Engineer: The target is an HNH homing endonuclease from Paramecium, possibly just one domain of it: MSENNINSNHNNITHQHHQNQRRSPSPYNPRRFDKLAREECWNNAQIMEGRNPDRWRLDAVGNPVCKALNACRGPLCYQFDHIVPYSKGGESISKNCQLLQSFVNIYKSNKENISKDELKQVSPQLNFTSEVFDAIEYAIYG

The starting design is a 68-residue minibinder: MAKKKDKKDKKEEKLEERLEVFRKVSKILFEVYLQQMKKFPGNINKDYVKQTFDDYKDFIMELIKKRR

Predicted starting complex, target first:
Amino acid sequence: MSENNINSNHNNITHQHHQNQRRSPSPYNPRRFDKLAREECWNNAQIMEGRNPDRWRLDAVGNPVCKALNACRGPLCYQFDHIVPYSKGGESISKNCQLLQSFVNIYKSNKENISKDELKQVSPQLNFTSEVFDAIEYAIYG
Amino acid sequence: MAKKKDKKDKKEEKLEERLEVFRKVSKILFEVYLQQMKKFPGNINKDYVKQTFDDYKDFIMELIKKRR
């Protein structure tokens, strides 16, 4: 009978209701996608037409995301998300990995049974010109 | 040794240029973030506002970290 040692409170991003799980970093965490799976996940995502695919992709519901903005919470930030949730037996392999814009990902995690149409409705509506995307890219990459 | 100093100065100038461009667009990014959060007002409170600023701070800190 294993006991739940996940704790130290609200992690890290914090200030949400999920439990903090700051156990020491482990070289093996079956929930986490490894580096190869994350690279494949990025490379499998839909290309954003007219933009460098090593820097920009569309997430699973069509939002633009920037590769350098992994795990932050801004409008162009993204997470690696399990297509079949880990809690329902989904494996942390590339074929079960998708990109999701960070707010959409948090919203999805707070819901049971959410459709892709609802995820599109909660997505940021970016009416950026190409010039604004250029400026953002320059600030991040030079 | 002059080349080494010139190289460091140019790296700092490029970072300052990138940060200035980011400053110009940061208002736009912040407004989009706020608009997205307003769509779901059920959790708007001081923790929501604090999380919004913490997220923006973390983004800026990542940009500065890549300066090296």
């Amino acid at each position: 009978m294993s006991e739940n040692n996940i704790n130290s409170n609200h992690n890290n991003i914090t200030h949400q209701h999920h439990q903090n799980q700051r156990r020491s970093p482990s070289p093996y965490n079956p929930r986490r996608f490894d580096k190869l799976a994350r690279e494949e996940c990025w490379n499998n995502a839909q290309i954003m037409e007219g933009r460098n695919p090593d820097r920009w992709r569309l997430d699973a519901v069509g939002n633009p995301v920037c590769k350098a903005l992994n795990a932050c919470r801004g409008p162009l930030c993204y997470q690696f998300d399990h297509i079949v949730p880990y809690s329902k037996g989904g494996e942390s392999i590339s074929k079960n990995c998708q990109l999701l814009q960070s707010f959409v990902n948090i919203y999805k995690s707070n819901k049971e049974n959410i459709s892709k149409d609802e995820l599109k409705q909660v997505s940021p509506q970016l009416n950026f010109t190409s010039e604004v995307f250029d400026a953002i890219e320059y600030a991040i990459y030079g | 040794m002059a080349k080494k100093k010139d190289k460091k100065d140019k790296k700092e100038e490029k970072l300052e240029e990138r940060l200035e461009v980011f400053r110009k667009v940061s208002k736009i990014l912040f407004e989009v973030y706020l608009q997205q959060m307003k769509k779901f007002p059920g959790n708007i409170n001081k923790d929501y506002v604090k999380q919004t600023f913490d997220d923006y701070k973390d983004f800026i800190m990542e940009l500065i970290k890549k300066r090296r």

What is the site like?

Analyst: It combines target loops around Ala68 to Cys77 and Ser123 to Phe128 with helical residues such as Phe103 and the stretch from Val132 to Tyr141. The starting design has no reliable placement on it. All structures and binding outcomes here come from computation, not measurement.

Engineer: The first round changes the binder's first helix: arginine 18 to leucine and phenylalanine 22 to alanine. What happens?

Analyst: Neither old residue has contacts we can trust, and the pair underperforms the start in silico. The placement stays uncertain, so the structure offers no explanation.

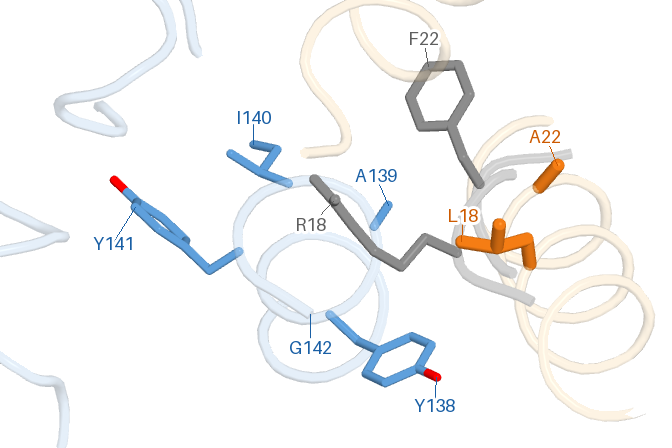
Arginine 18 to leucine and phenylalanine 22 to alanine, with target Tyr138 to Gly142; old side chains are gray, new ones orange and target residues blue. Only one of the repeated predictions is pictured each time, with dashes for its possible hydrogen bonds; the text goes by what most predictions agree on, which may be fewer bonds.

Engineer: What about valine 32 to tyrosine, in the same helix?

Analyst: Val32 has no known partners yet. This mutation underperforms too, again without a dependable pose. The ring may be too bulky, but no contacts confirm that.

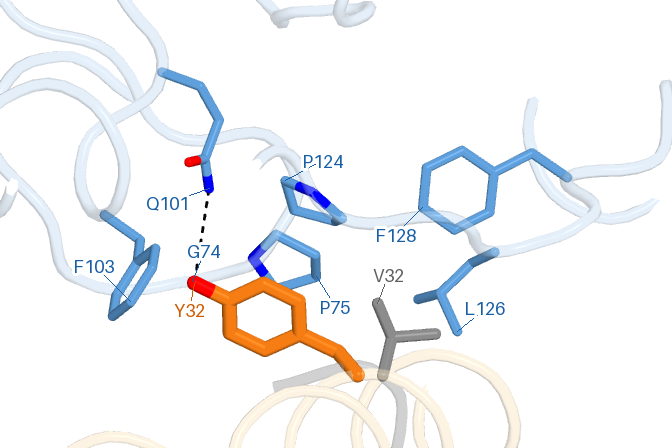
Valine 32 to tyrosine, with target Pro75, Phe103, Leu126 and Phe128.

Engineer: And phenylalanine 40 to histidine, in the loop between the binder's helices?

Analyst: With no placement for Phe40 to go on, the comparison comes out about level in silico. The more polar ring leaves the pose unresolved, and the start remains the working design.

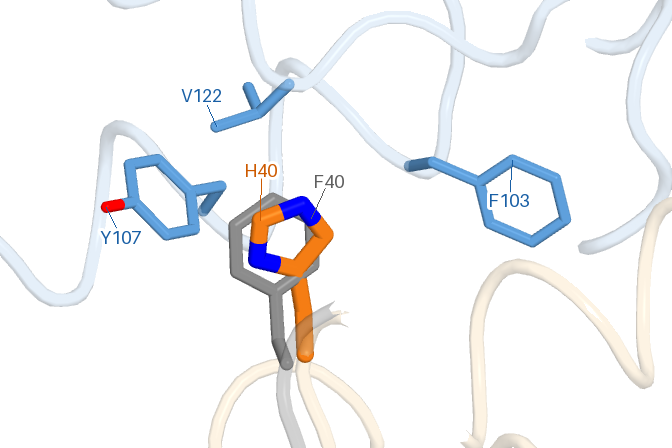
Phenylalanine 40 to histidine, with target Phe103, Tyr107 and Val122.

Engineer: How does tyrosine 33 to phenylalanine fare, in the first helix?

Analyst: Tyr33's partners are likewise unknown, and the variant underperforms. Only a hydroxyl is removed, so that group may matter, though the model is too uncertain to show how.

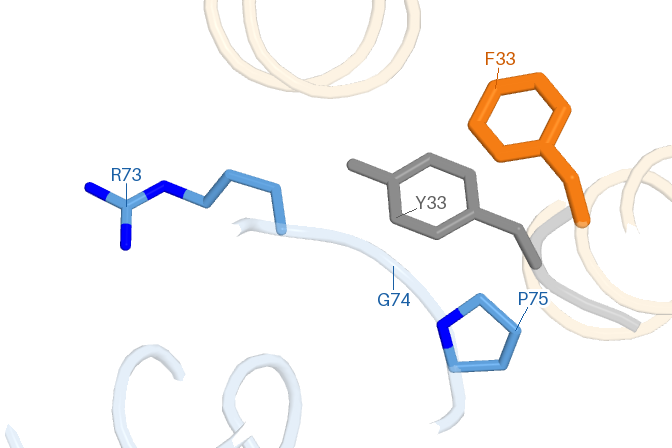
Tyrosine 33 to phenylalanine, with target Arg73, Gly74 and Pro75.

Engineer: In the second helix there is threonine 52 to alanine. What does that do?

Analyst: Thr52 has no reliable contacts. The mutation outperforms the start by a wide margin in silico and becomes the working design. A well-defined pose appears, with Ala52 against target Arg73. Alanine is smaller and favors helices more than threonine does, so it may steady the helix or let it approach the target loop.

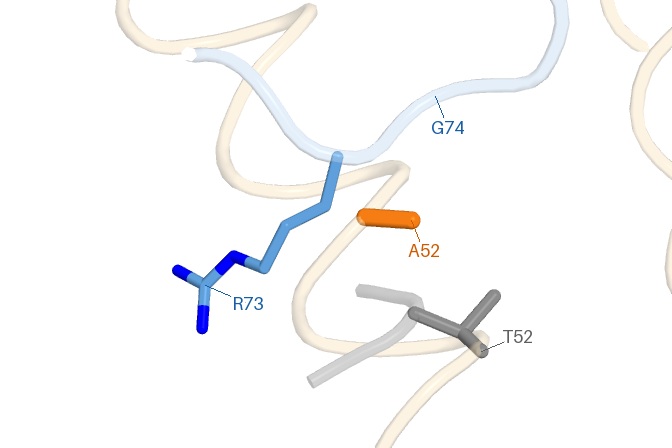
Threonine 52 to alanine, with target Arg73 and Gly74 and the old binder laid onto the new pose.

Engineer: What about glutamine 36 to histidine, in the first helix?

Analyst: Gln36 rests on target Phe103 and Pro124 and hydrogen-bonds to the backbone of Val122. Histidine underperforms the working design. It keeps those interactions and adds packing on Val122 and Ser123, but binder Tyr33 loses target Arg73, and binder Val32 loses Leu126. The stiffer ring may fit locally at its neighbors' expense.

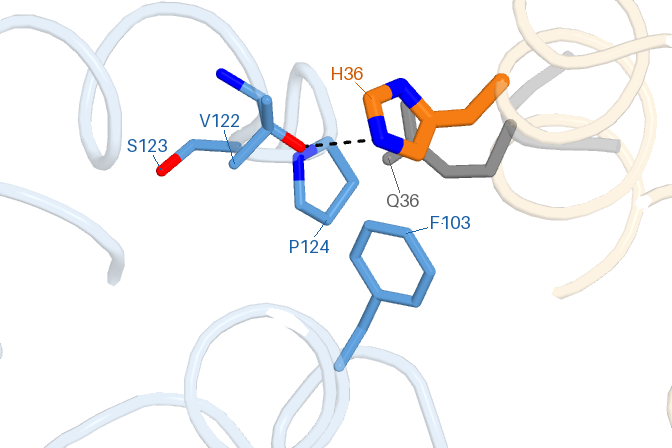
Glutamine 36 to histidine, with target Phe103, Val122, Ser123 and Pro124.

Engineer: Suppose that helix takes valine 21 to glycine and isoleucine 28 to alanine.

Analyst: Val21 sits against target Ala135 and Tyr138, and Ile28 against Phe128 and Val132. The pair underperforms heavily. Ala28 keeps its partners, but Gly21 only grazes Ala135, and binder Lys14, Glu17 and Arg18 lose contacts at the target's C-terminal end. Less hydrophobic surface and a floppier helix are plausible causes, though neither mutation is isolated.

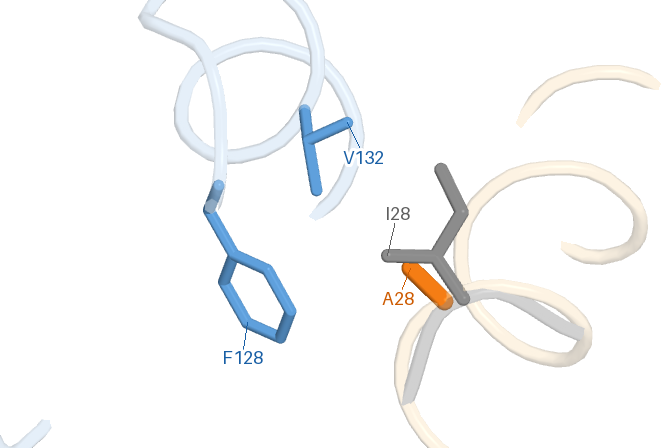
Isoleucine 28 to alanine, with target Phe128 and Val132.

Engineer: And phenylalanine 53 to tyrosine with isoleucine 64 to valine, both in the second helix?

Analyst: Phe53 leans on target Pro75, while Ile64 has no consistent partner. In silico, the combination underperforms. Tyr53 no longer holds Pro75, and Val64 just brushes Ala139 and Ile140. The added hydroxyl may be unwelcome beside the proline, but the two effects cannot be separated.

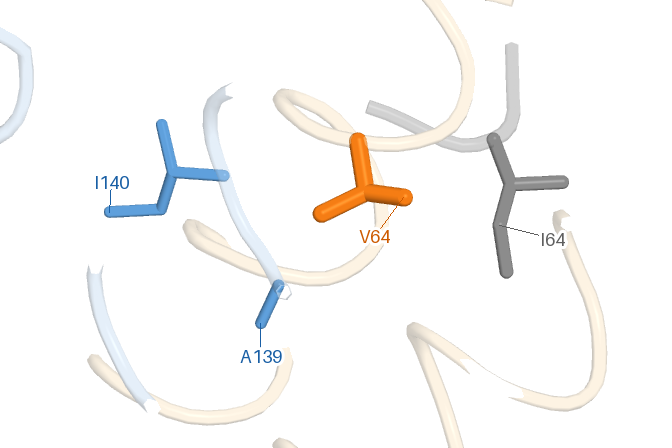
Isoleucine 64 to valine, with target Ala139 and Ile140 and the old binder laid onto the new pose.

Engineer: What if valine 21 to glycine comes with tyrosine 56 to glutamine?

Analyst: Val21 again starts on target Ala135 and Tyr138. Tyr56, in the second helix, covers Leu69, Gly74, Pro75 and Cys77 and hydrogen-bonds to the Leu76 backbone. This variant underperforms by a large margin. Gln56 retains the hydrogen bond but loses Leu69 and Pro75, and Gly21 hardly reaches Ala135. Packing thins in both places, and either could be responsible.

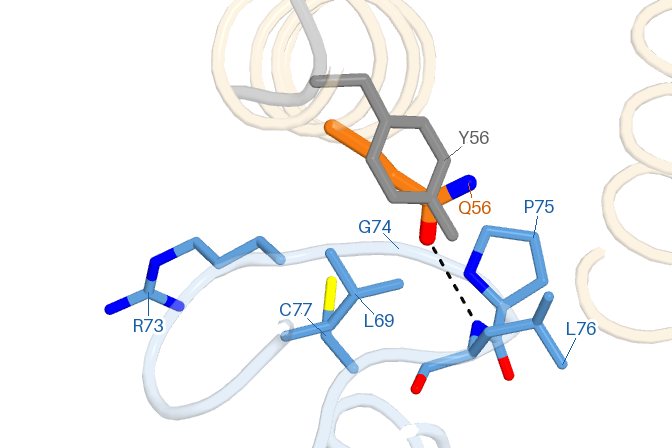
Tyrosine 56 to glutamine, with target Leu69 and Arg73 to Cys77.

Engineer: How about valine 32 to isoleucine plus tyrosine 56 to tryptophan?

Analyst: Val32 touches target Leu126 and Phe128, and Tyr56 lies along the loop as before. The larger pair underperforms. Ile32 keeps only Phe128. Trp56 reaches Ile136 but gives up Pro75 and the backbone hydrogen bond. Extra bulk may spoil the fit at either position.

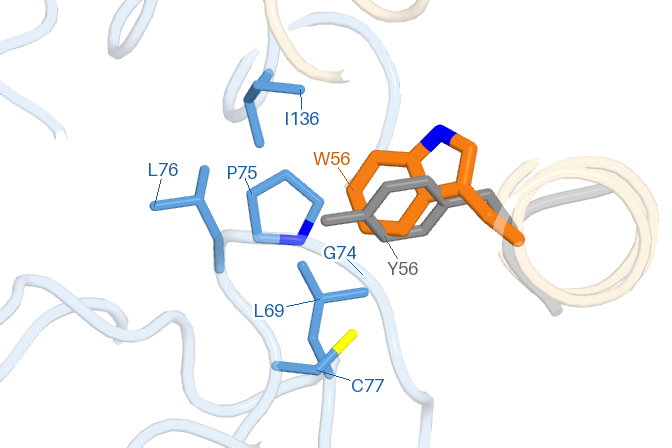
Tyrosine 56 to tryptophan, with target Leu69, Gly74 to Cys77, and Ile136.

Engineer: Then comes isoleucine 28 to phenylalanine with tyrosine 48 to glutamine. What is the prediction?

Analyst: Ile28 meets target Phe128 and Val132, while Tyr48, in the second helix, lies on Arg73 and Ile106. Together the mutations outperform the working design, and both are carried forward. Phe28 keeps the same partners, and Gln48 makes no lasting contact. Binder Tyr56 gains Arg73 and a hydrogen bond to the Pro75 backbone, and binder Lys39 bonds to the Ser123 backbone. Phe28 may cover its hydrophobic patch better, or removing the ring at 48 may let the binder settle; this round cannot say which.

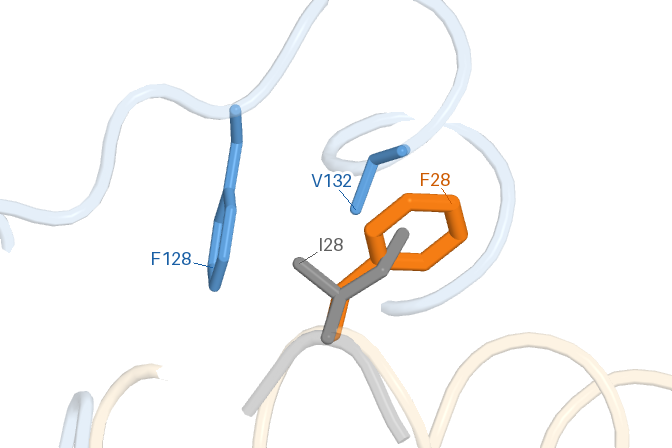
Isoleucine 28 to phenylalanine, with target Phe128 and Val132.

Engineer: From there, what do glutamine 48 to phenylalanine and tyrosine 56 to glutamine do?

Analyst: Gln48 is free of the target, whereas Tyr56 packs on Arg73, Gly74, Pro75 and Cys77 and bonds to the Pro75 backbone. The result underperforms severely. The binder shifts, with Phe48 on target Arg73, Phe103 and Ile106 and Gln56 lacking any steady contact. Binder Phe59 and Ile60 also leave the loop, so the new packing seems a poor trade.

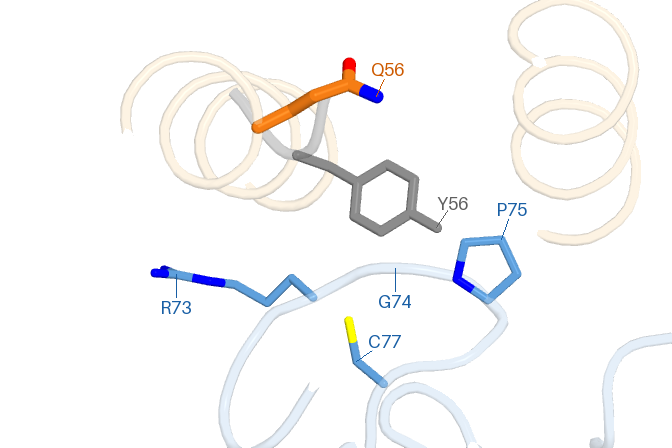
Tyrosine 56 to glutamine, with target Arg73, Gly74, Pro75 and Cys77.

Engineer: And glutamine 48 to phenylalanine alone?

Analyst: It replaces a residue with no regular target partner, and it underperforms sharply in silico. Phe48 lands on target Arg73 and Phe103, and the pose moves again. Binder Arg18 loses its packing on Ala139, and Gln36 its bond to Val122. The ring apparently draws the binder into a less favorable position. Tyr48 was compatible with a well-defined pose earlier, so the size of the penalty may depend on the exact ring or the surrounding sequence.

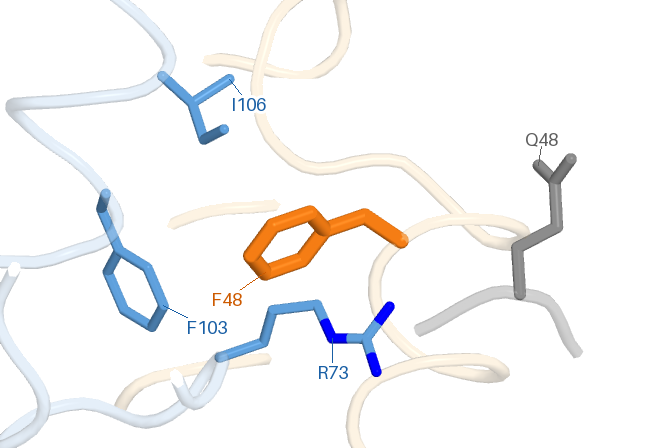
Glutamine 48 to phenylalanine, with target Arg73, Phe103 and Ile106 and the old binder laid onto the new pose.

Engineer: What about phenylalanine 59 to tryptophan and isoleucine 64 to tryptophan, in the second helix?

Analyst: Phe59 contacts target Cys72, and Ile64 now rests on Ala139 and Ile140. The double mutation greatly underperforms. Trp59 spreads over Leu69 to Cys72, but Trp64 finds no stable partner, and binder Tyr56 loses its bond to Pro75. One or both rings are probably too large for this arrangement.

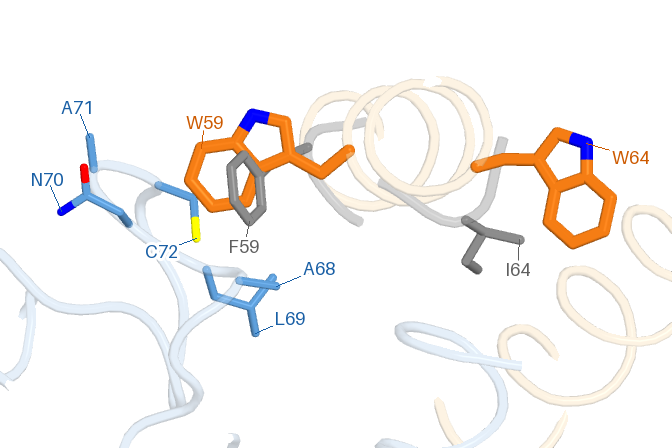
Phenylalanine 59 to tryptophan and isoleucine 64 to tryptophan, with target Ala68 to Cys72 and the old binder laid onto the new pose.

Engineer: And valine 32 to alanine with isoleucine 64 to valine?

Analyst: Val32 touches target Pro75, Leu126 and Phe128, and Ile64 touches Ala139 and Ile140. The pair roughly matches the working design in silico and is not carried forward. Both smaller residues keep the same partners, which suggests that modest side chains suffice here.

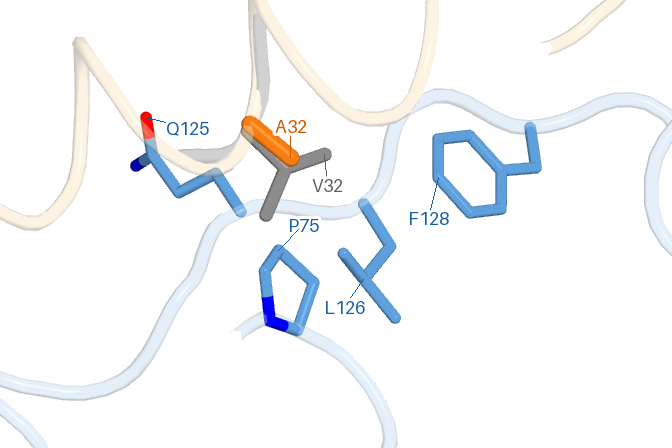
Valine 32 to alanine, with target Pro75, Gln125, Leu126 and Phe128 and the old binder laid onto the new pose.

Engineer: What does tyrosine 56 to glutamine do by itself?

Analyst: Tyr56 spans target Arg73 to Pro75 and Cys77, with its hydrogen bond to Pro75. Glutamine underperforms it by a wide margin. Gln56 still touches Gly74, Pro75 and Cys77 and bonds to the Leu76 backbone instead, but Arg73 is lost, as is binder Gln36's bond to Val122. A flexible amide probably cannot replace the broad, rigid ring against this loop.

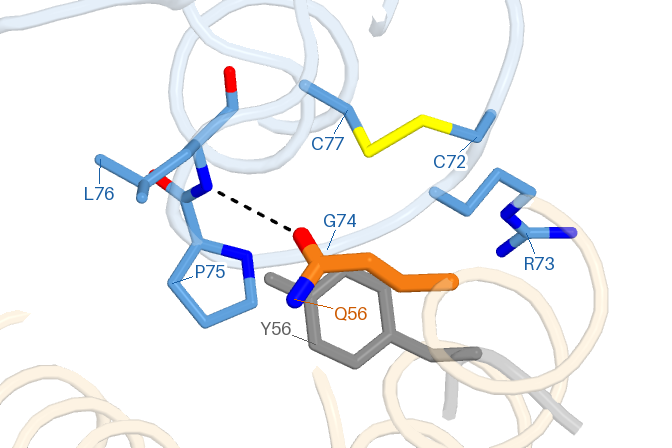
Tyrosine 56 to glutamine, with target Cys72 to Cys77.

Engineer: And phenylalanine 59 to methionine?

Analyst: Phe59 packs on target Cys72. The mutation neither outperforms nor underperforms appreciably, so the working design stands. Met59 reaches the same cysteine, suggesting that this contact needs hydrophobic surface but no ring.

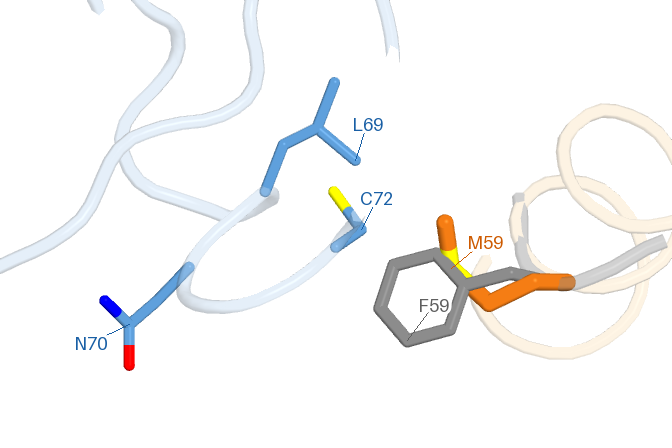
Phenylalanine 59 to methionine, with target Leu69, Asn70 and Cys72.

Engineer: Which design comes out best overall?

Analyst: The one combining threonine 52 to alanine, isoleucine 28 to phenylalanine and tyrosine 48 to glutamine. It far outperforms the start in silico and has a confidently predicted interface. Its sequence is: MAKKKDKKDKKEEKLEERLEVFRKVSKFLFEVYLQQMKKFPGNINKDQVKQAFDDYKDFIMELIKKRR

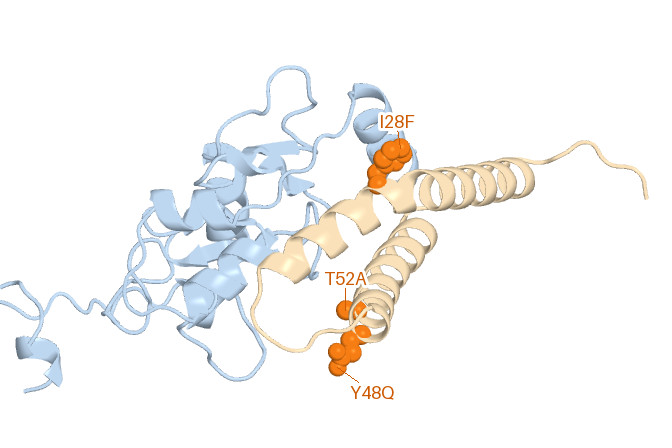
The whole final complex, with the target pale blue, the binder pale orange and the side chains that differ from the start as orange spheres.

Engineer: So what does this target want from a binder?

Analyst: The predictions favor two helices laying hydrophobic side chains across the site, supported by hydrogen bonds to the target's backbone. In the first helix, binder Val21 and Phe22 cover target Ala135, Tyr138 and Ala139, while Phe28, Leu29 and Val32 gather around Phe128. Binder Tyr33, Met37 and the loop's Phe40 meet target Phe103. Binder Arg18, Gln36, Lys39 and Arg67 supply backbone bonds, and Glu17 bonds to target Tyr138.

In the second helix, the clearest predicted preferences are a small alanine at 52, tyrosine at 56 against the target's Arg73 to Cys77 loop, and glutamine over phenylalanine at 48. Position 59 accepts phenylalanine or methionine, and small to medium aliphatic residues appear sufficient at 32 and 64.

The predictions argue against glutamine at 56, histidine at 36 and, from the uncertain starting pose, tyrosine at 32 or phenylalanine at 33. Glycine at 21 and tryptophan at 56, 59 or 64 also look unfavorable, though they appear only in paired mutations. Above all, avoid adding local contacts that pull the rest of the binder off its partners.